Q: How can a nanobody cover a site where oily side chains lie beside charged ones, which are costly to bury without partners? The target is a bacterial peptidase S9 prolyl oligopeptidase catalytic domain-containing protein.

Target: MAAVDHVVAAGYVDASRMGVTGGSYGGFMTNWIVGHTDRFAAAVTARSIANNMSSFGTSDIGWHFWDYEMGDADPYTDPEKYLRFSPIAHVRKVRTPLLILHAENDLRCPIEQGEQFFTALQYLRKPVRMIRYAKDSHELTRGGKPSNRVHHMASLMEWFDRYLRKAREQHAEAAK

Starting nanobody: EVQLVESGGGLVQAGGSLRLSCVASGIIFDESIMAWYRQPPGNERDWVATIFGSFTFYADSVKGRFTVSRDNAKNTLYLQMNSLEPEDTATYYCWDFMRAIWGQGTLVTVSS

Co-folded model of the target and the binder:
């Protein structure tokens, strides 16, 4: 569906040198990236997917999206493929500080996706924070409550300010 | 050892077509985020296209004219370039996002 081709997916590319961020399937890609490389000092993932098996059954476009993404595979004939390409399967490799932003009423990327990734990272004592937005949906940044939209942007900015400043300070000290 | 080797560049008339190939070795190709970049003479590298899974993304300047694809069995990334314009003249590089590795580049020259 058009929602998974959302413009926010391109956000991961513009943060590739210092930090990485994305929403919806860009959030899925952000979650994947932090499980496969340590190139970034910080990451912010919004309204994301982390577990393809559960997303198939809980998202309002689940089977349509995953049929497109996984070809003809489905979770009942090829559960290994669904797990292998789930970011949560690689969570032990995550070292990048991750901020998870999610609206509680998100039916496209259900909040349990963010909760699964948060819980796994917290269990493994990885640097992670999750912020839940009450009474908003997948479209929070475009149609959500003004206070939630402002808080969402401010939290993203604060997270990057915190960890990108740390990275610059460490780089400057090494250069001495 | 990870290597990316581009091929398929050359001289083409405006309005023509070329297909570039990038053969990857030493990586798990279907798990990677792969991209094409180009460097016009005397300029910086510009992003052209990205592919991950079934999703493709394109710079506005090439949408509708270029198509990125891949053949996982051959560990090969493709860029099909149609309706070429002189402004498309550049050295084209493939890029493995996860490992931050570039290929050596292949030169495309579009004559008017």
């Amino acid at each position: 569906m058009a929602a998974v081709d959302h413009v926010v997916a391109a956000g991961y590319v513009d943060a590739s040198r210092m930090g990485v961020t994305g929403g919806s399937y860009g959030g899925f890609m952000t979650n994947w990236i932090v499980g496969h490389t340590d190139r970034f000092a910080a990451a912010v993932t919004a309204r994301s997917i982390a577990n393809n098996m559960s997303s198939f059954g809980t998202s309002d476009i689940g089977w349509h999206f995953w049929d497109y993404e996984m070809g003809d595979a489905d979770p009942y004939t090829d559960p290994e493929k669904y797990l292998r390409f789930s970011p949560i399967a690689h969570v032990r490799k995550v070292r990048t500080p991750l901020l998870i932003l999610h609206a509680e009423n998100d039916l496209r990327c259900p909040i349990e996706q963010g909760e699964q990734f948060f819980t796994a990272l917290q269990y493994l004592r990885k640097p992670v924070r999750m912020i839940r937005y009450a009474k908003d949906s997948h479209e929070l940044t475009r149609g959500g409550k003004p206070s939630n939209r402002v808080h969402h942007m401010a939290s993203l900015m604060e997270w990057f300010d915190r960890y990108l400043r740390k990275a610059r300070e460490q780089h400057a000290e090494a250069a001495k | 050892e990870v290597q990316l080797v581009e091929s398929g560049g050359g001289l083409v008339q405006a309005g023509g077509s070329l297909r570039l190939s990038c053969v990857a070795s030493g990586i798990i190709f279907d798990e990677s985020i792969m991209a094409w970049y180009r460097q016009p003479p005397g300029n910086e590298r510009d992003w052209v296209a990205t592919i991950f899974g079934s999703f493709t993304f394109y710079a506005d300047s090439v949408k509708g004219r270029f198509t990125v694809s891949r053949d996982n069995a051959k560990n090969t990334l493709y860029l099909q370039m149609n309706s070429l314009e002189p402004e498309d003249t550049a050295t084209y590089y493939c890029w493995d996002f996860m490992r931050a590795i570039w290929g050596q580049g292949t030169l495309v020259t579009v004559s008017s």

A: That can be explored by comparing each variant with the parent sequence, the best design so far. Structures and binding effects alike are computed, not measured, and may be mistaken. Numbering is sequential along each chain, with no antibody scheme.

Q: What does G53P/A100P do? Binder Gly53 in CDR2 grazes target Glu69, and Ala100 in CDR3 rests on target Arg39.

A: It makes a much poorer predicted binder, with no reliable pose. Proline may restrict either loop unfavorably.

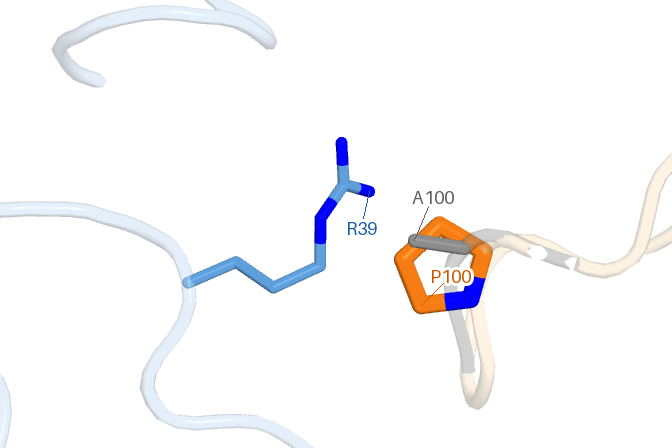
A100P is overlaid on the earlier pose near target Arg39, with the old side chain gray, the new orange and target residues blue. Only one of the repeated predictions is pictured each time, with dashes for its possible hydrogen bonds; the text goes by what most predictions agree on, which may be fewer bonds.

Q: And S54V/F55Y in CDR2? Ser54 hydrogen-bonds to the target's Tyr68 backbone and Glu69; Phe55 touches both, plus target Tyr25 and Phe65.

A: This variant is a poorer predicted binder and cannot be confidently placed. Losing serine's hydroxyl may contribute.

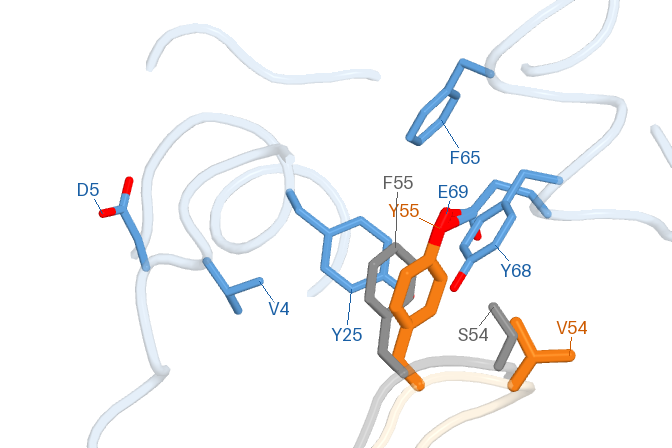
S54V/F55Y is shown with target Tyr25, Phe65, Tyr68 and Glu69.

Q: What about S54R/F57Q, replacing that serine and CDR2's Phe57, which lies against target Tyr25?

A: A better predicted binder results and becomes the parent sequence. In a shifted pose, Arg54 and Gln57 hydrogen-bond to the backbones of target Tyr68 and Asp5, respectively. Binder Trp47, Thr50 and Trp95 gain packing, though Asp30 loses its salt bridge to target Arg84. Long polar side chains may suit these accessible backbone groups.

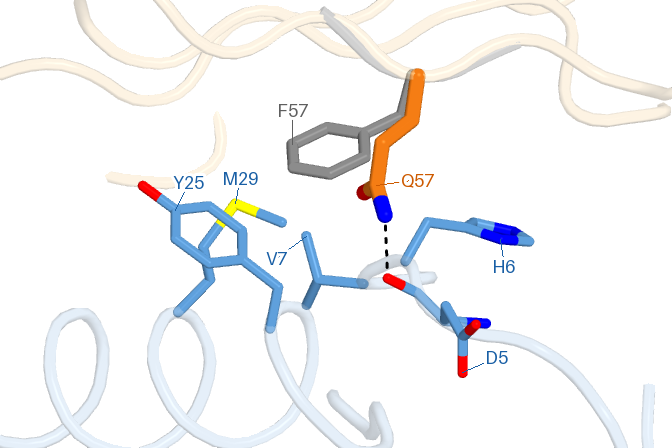
F57Q appears near target Asp5, His6 and Tyr25, with the old binder overlaid on the new pose.

Q: How does F29L/Q57F fare? Phe29 in CDR1 has no steady contact, while Gln57 meets target Asp5 and His6.

A: It is a poorer predicted binder. Leu29 also lacks steady contact, and Phe57 touches target His6 without the backbone bond. The pose shifts and the newly gained packing disappears; either loss could matter.

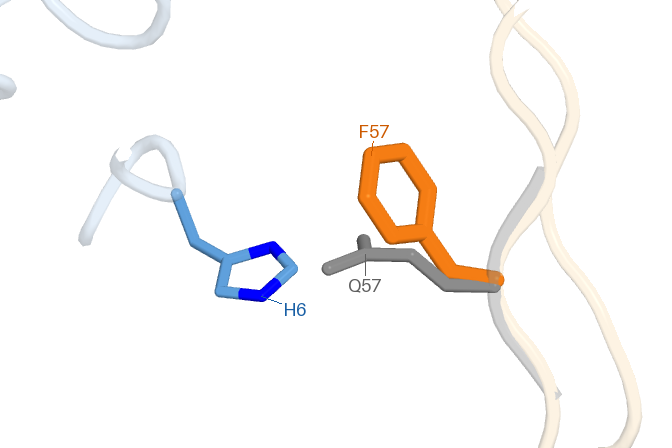
Q57F appears beside target His6, with the old binder overlaid on the new pose.

Q: And F52I/A100R? Phe52 in CDR2 lies against target Phe28, Met29 and Trp32, and Ala100 against target Arg39 and Phe40.

A: The pair gives a much poorer predicted binder whose placement is uncertain. Isoleucine may cover the aromatic patch badly, or the new arginine may repel target Arg39.

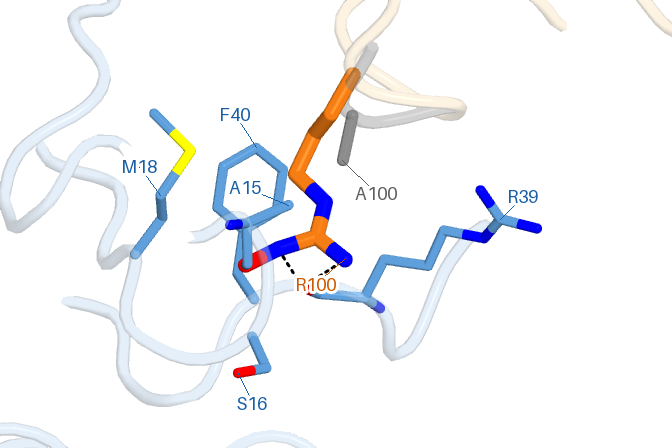
A100R is shown with target Arg39 and Phe40.

Q: What happens with T50W/F55W in CDR2? Thr50 touches target Met29, and Phe55 target Tyr25.

A: The variant is a poorer predicted binder. Both contacts persist and Trp55 adds target Val4, but the pose moves, trading packing by binder Trp47, Gln57 and Trp95 for contacts elsewhere. The larger rings may be hard to accommodate.

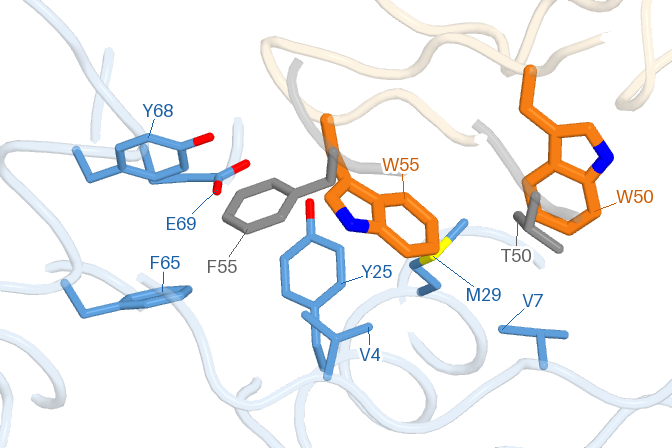
T50W/F55W is drawn with target Val4, Tyr25 and Met29.

Q: And I33L/M98P? Binder Ile33 in CDR1 touches target Met29, Trp32 and Ile33. Met98 in CDR3 touches target Trp32, Ile33 and His36, and its backbone bonds to target Thr37.

A: That yields a poorer predicted binder. Leu33 loses target Trp32, and Pro98 keeps only the backbone bond, suggesting too little coverage of the target helix.

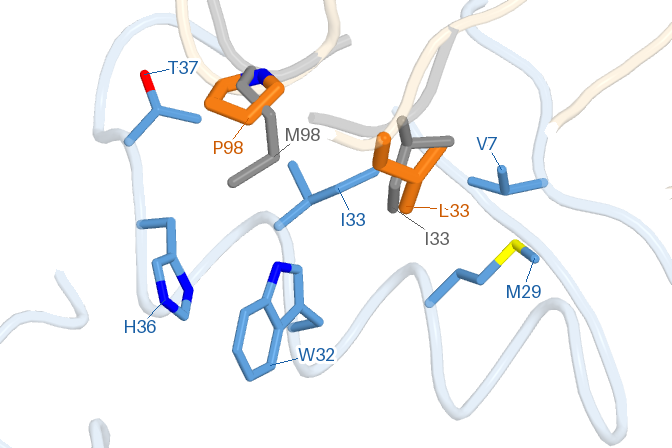
I33L/M98P is shown with target Met29, Trp32, Ile33, His36 and Thr37.

Q: What of M34L/G53I, in CDR1 and CDR2? Neither old residue steadily contacts the target.

A: This is a better predicted binder, and both changes are carried forward. Leu34 makes no steady contact, but Ile53 reaches target Phe28, Glu69, Met70 and Phe85. The pose shifts, restoring Asp30's salt bridge while shedding some other contacts. Filling the space beside glycine is a likely reason, though Leu34 could contribute indirectly.

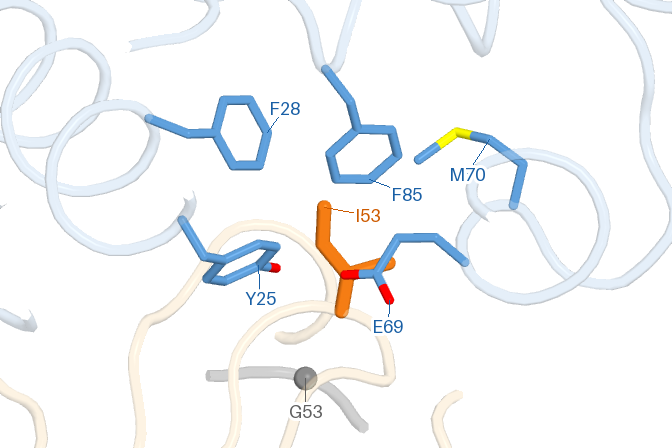
G53I appears among target Phe28, Glu69, Met70 and Phe85.

Q: How about D30Y/I53G? Ile53 has that packing, and Asp30 in CDR1 pairs with target Arg84 and touches target Phe85.

A: It is a much poorer predicted binder. Tyr30 keeps only target Phe85, Gly53 has no steady contact, and binder Glu31 also loses its salt bridge to target Arg84. Lost charge pairing and lost packing probably add up.

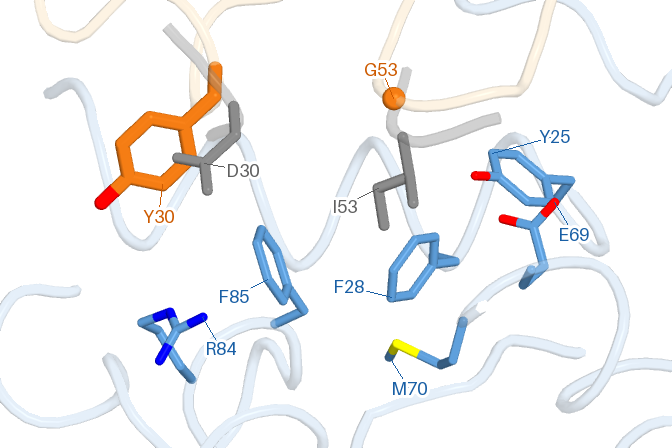
D30Y/I53G is drawn with target Phe28, Met70, Arg84 and Phe85.

Q: And I33V/R54T? Binder Ile33 touches target Met29 and Ile33; Arg54 lies along target Tyr68 and Glu69, bonding to the former's backbone.

A: A poorer predicted binder emerges. Val33 only brushes target Met29, while Thr54 hydrogen-bonds to target Tyr25 and Glu69. Those bonds may not repay the lost packing and backbone bond.

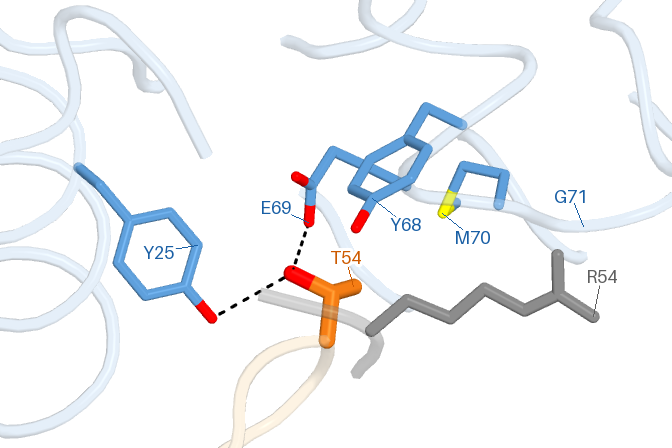
R54T is shown with target Tyr25, Tyr68 and Glu69.

Q: What does D30F/W95Y do? Asp30 has its salt bridge, and Trp95 in CDR3 scarcely reaches target Arg39.

A: It makes a poorer predicted binder. Phe30 rests on target Arg84 and Phe85, and Tyr95 hydrogen-bonds to target Arg39. Losing the salt bridge and some packing by binder Phe97 and Met98 plausibly outweighs that.

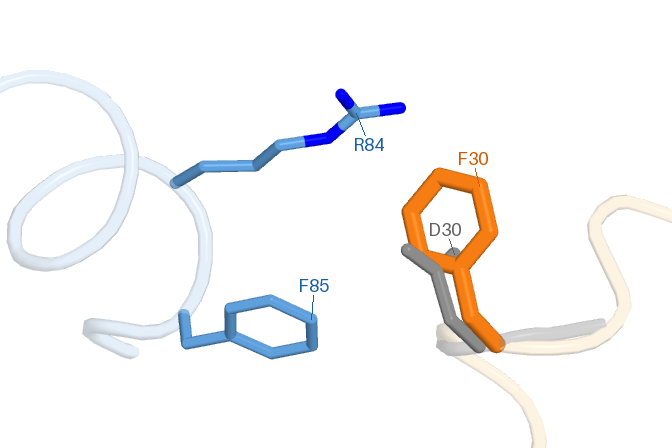
D30F appears beside target Arg84 and Phe85.

Q: And F52L/R54G? Phe52 covers target Tyr25, Phe28, Met29 and Trp32, with a backbone bond to that tyrosine; Arg54 meets target Tyr68 and Glu69.

A: The result is a much poorer predicted binder. Leu52 loses target Tyr25, Gly54 merely grazes target Glu69, and neighboring Ile53 loses contacts. The smaller residues may loosen the whole loop.

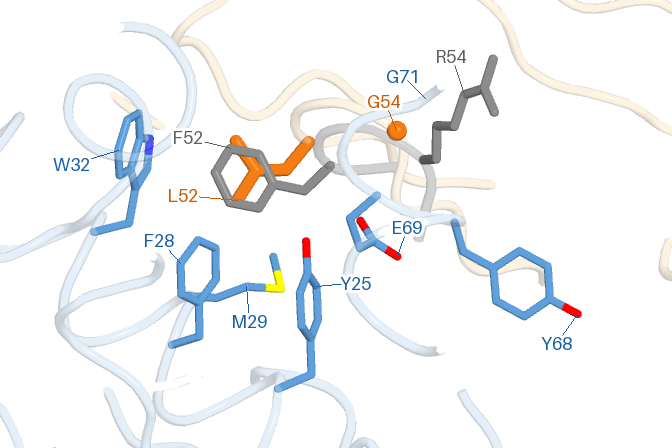
F52L/R54G is shown with target Tyr25, Phe28, Trp32, Tyr68 and Glu69.

Q: What about F55V/Q57E? Phe55 touches target Tyr25, and Gln57 target His6.

A: It is about as good a predicted binder, so the parent sequence stays. Both contacts persist, and Val55 adds target Phe65 and a backbone bond to target Glu69. A ring seems dispensable here.

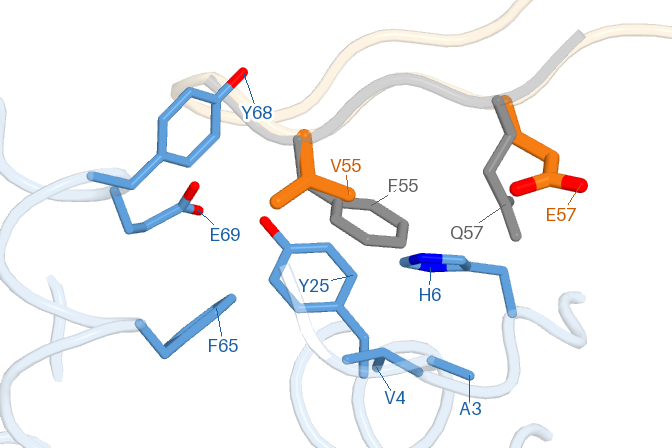
F55V/Q57E is drawn with target His6, Tyr25, Phe65 and Glu69.

Q: And I33F/F97I? Binder Ile33 meets target Met29 and Ile33. Phe97 in CDR3 sits against target Val7, Ala9, Ile33 and Phe40, its backbone bonding to target Arg39.

A: This variant is a much poorer predicted binder. Phe33 keeps the same partners, but Ile97 only skims target Arg39. Vacating that hydrophobic patch is a likely cost.

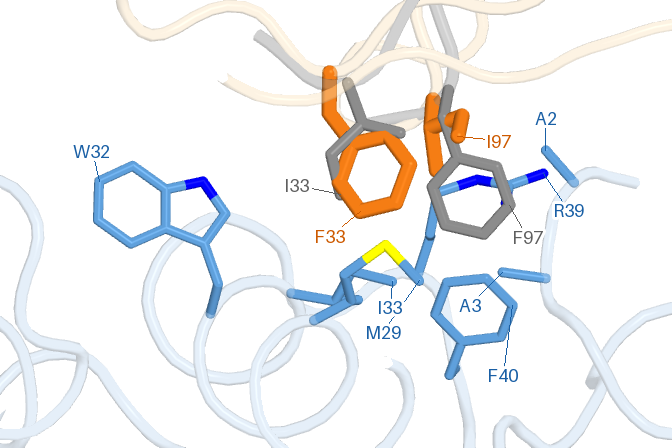
I33F/F97I appears with target Met29, Ile33, Arg39 and Phe40.

Q: How does I33F/F97W fare, starting from those same contacts?

A: It too is a much poorer predicted binder. Phe33 adds target Val7, while Trp97 keeps only target Ala9 and Phe40. Tryptophan may fit badly, but both variants share I33F, which could itself be responsible.

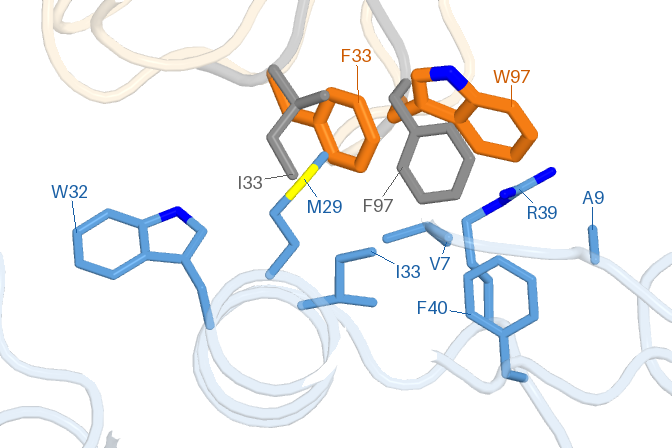
I33F/F97W is shown with target Val7, Ala9, Ile33 and Phe40.

Q: And R54T/F55Y? Arg54 bonds to the target's Tyr68 backbone, and Phe55 touches target Tyr25.

A: Together they give a poorer predicted binder. Thr54 hydrogen-bonds to target Glu69 and Tyr55 to target His6, but the Tyr68 bond disappears, as does binder Phe52's backbone bond. The old bonds may seat CDR2 better.

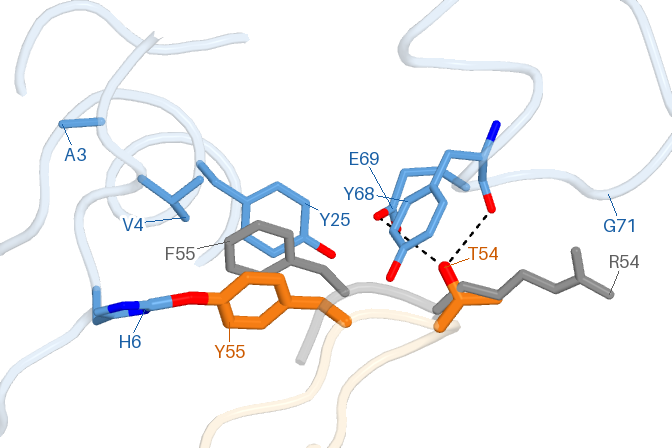
R54T/F55Y is drawn with target His6, Tyr25, Tyr68 and Glu69.

Q: What about F55N/M98L? Phe55 rests on target Tyr25, and Met98 on target Trp32, His36 and Thr37.

A: It is a better predicted binder and becomes the parent sequence. Asn55 retains target Tyr25; Leu98 touches target Ile33 and His36 and keeps the backbone bond to target Thr37. Leucine may fit the helix more snugly, but such similar contacts do not clearly explain the gain.

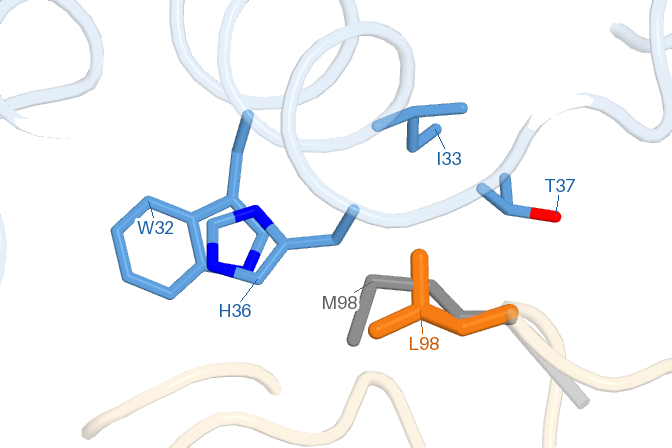
M98L appears with target Trp32, Ile33, His36 and Thr37.

Q: Which design is best overall?

A: That one, a much better predicted binder than the start, with a confidently modelled interface. It carries M34L/G53I/S54R/F55N/F57Q/M98L.

Its sequence: EVQLVESGGGLVQAGGSLRLSCVASGIIFDESILAWYRQPPGNERDWVATIFIRNTQYADSVKGRFTVSRDNAKNTLYLQMNSLEPEDTATYYCWDFLRAIWGQGTLVTVSS

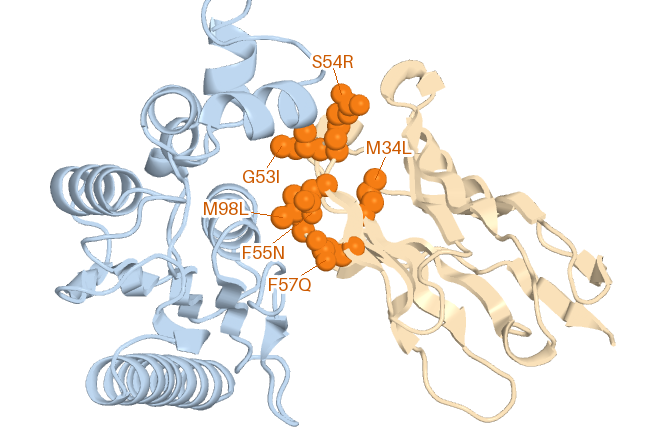
The final complex shows the target pale blue and the binder pale orange, with side chains that differ from the start as orange spheres.

Q: What does this target want from a binder?

A: The predictions favor closely fitted hydrophobic side chains flanked by polar partners, although paired changes leave individual preferences inferred. In CDR2, aromatic Phe52 and branched Ile53 cover the patch around target Phe28. Binder Ile33, Phe97 and Leu98 supply two aliphatic side chains and a phenyl ring around target Ile33. Acidic Asp30 and Glu31 pair with target Arg84, and long Arg54 reaches the target's Tyr68 backbone. Binder position 55 accepts smaller residues.

The predictions disfavor variants that put a ring at binder position 30, shrink 52, 53 or 54, replace 33 or 97, or introduce proline at the loop positions tried.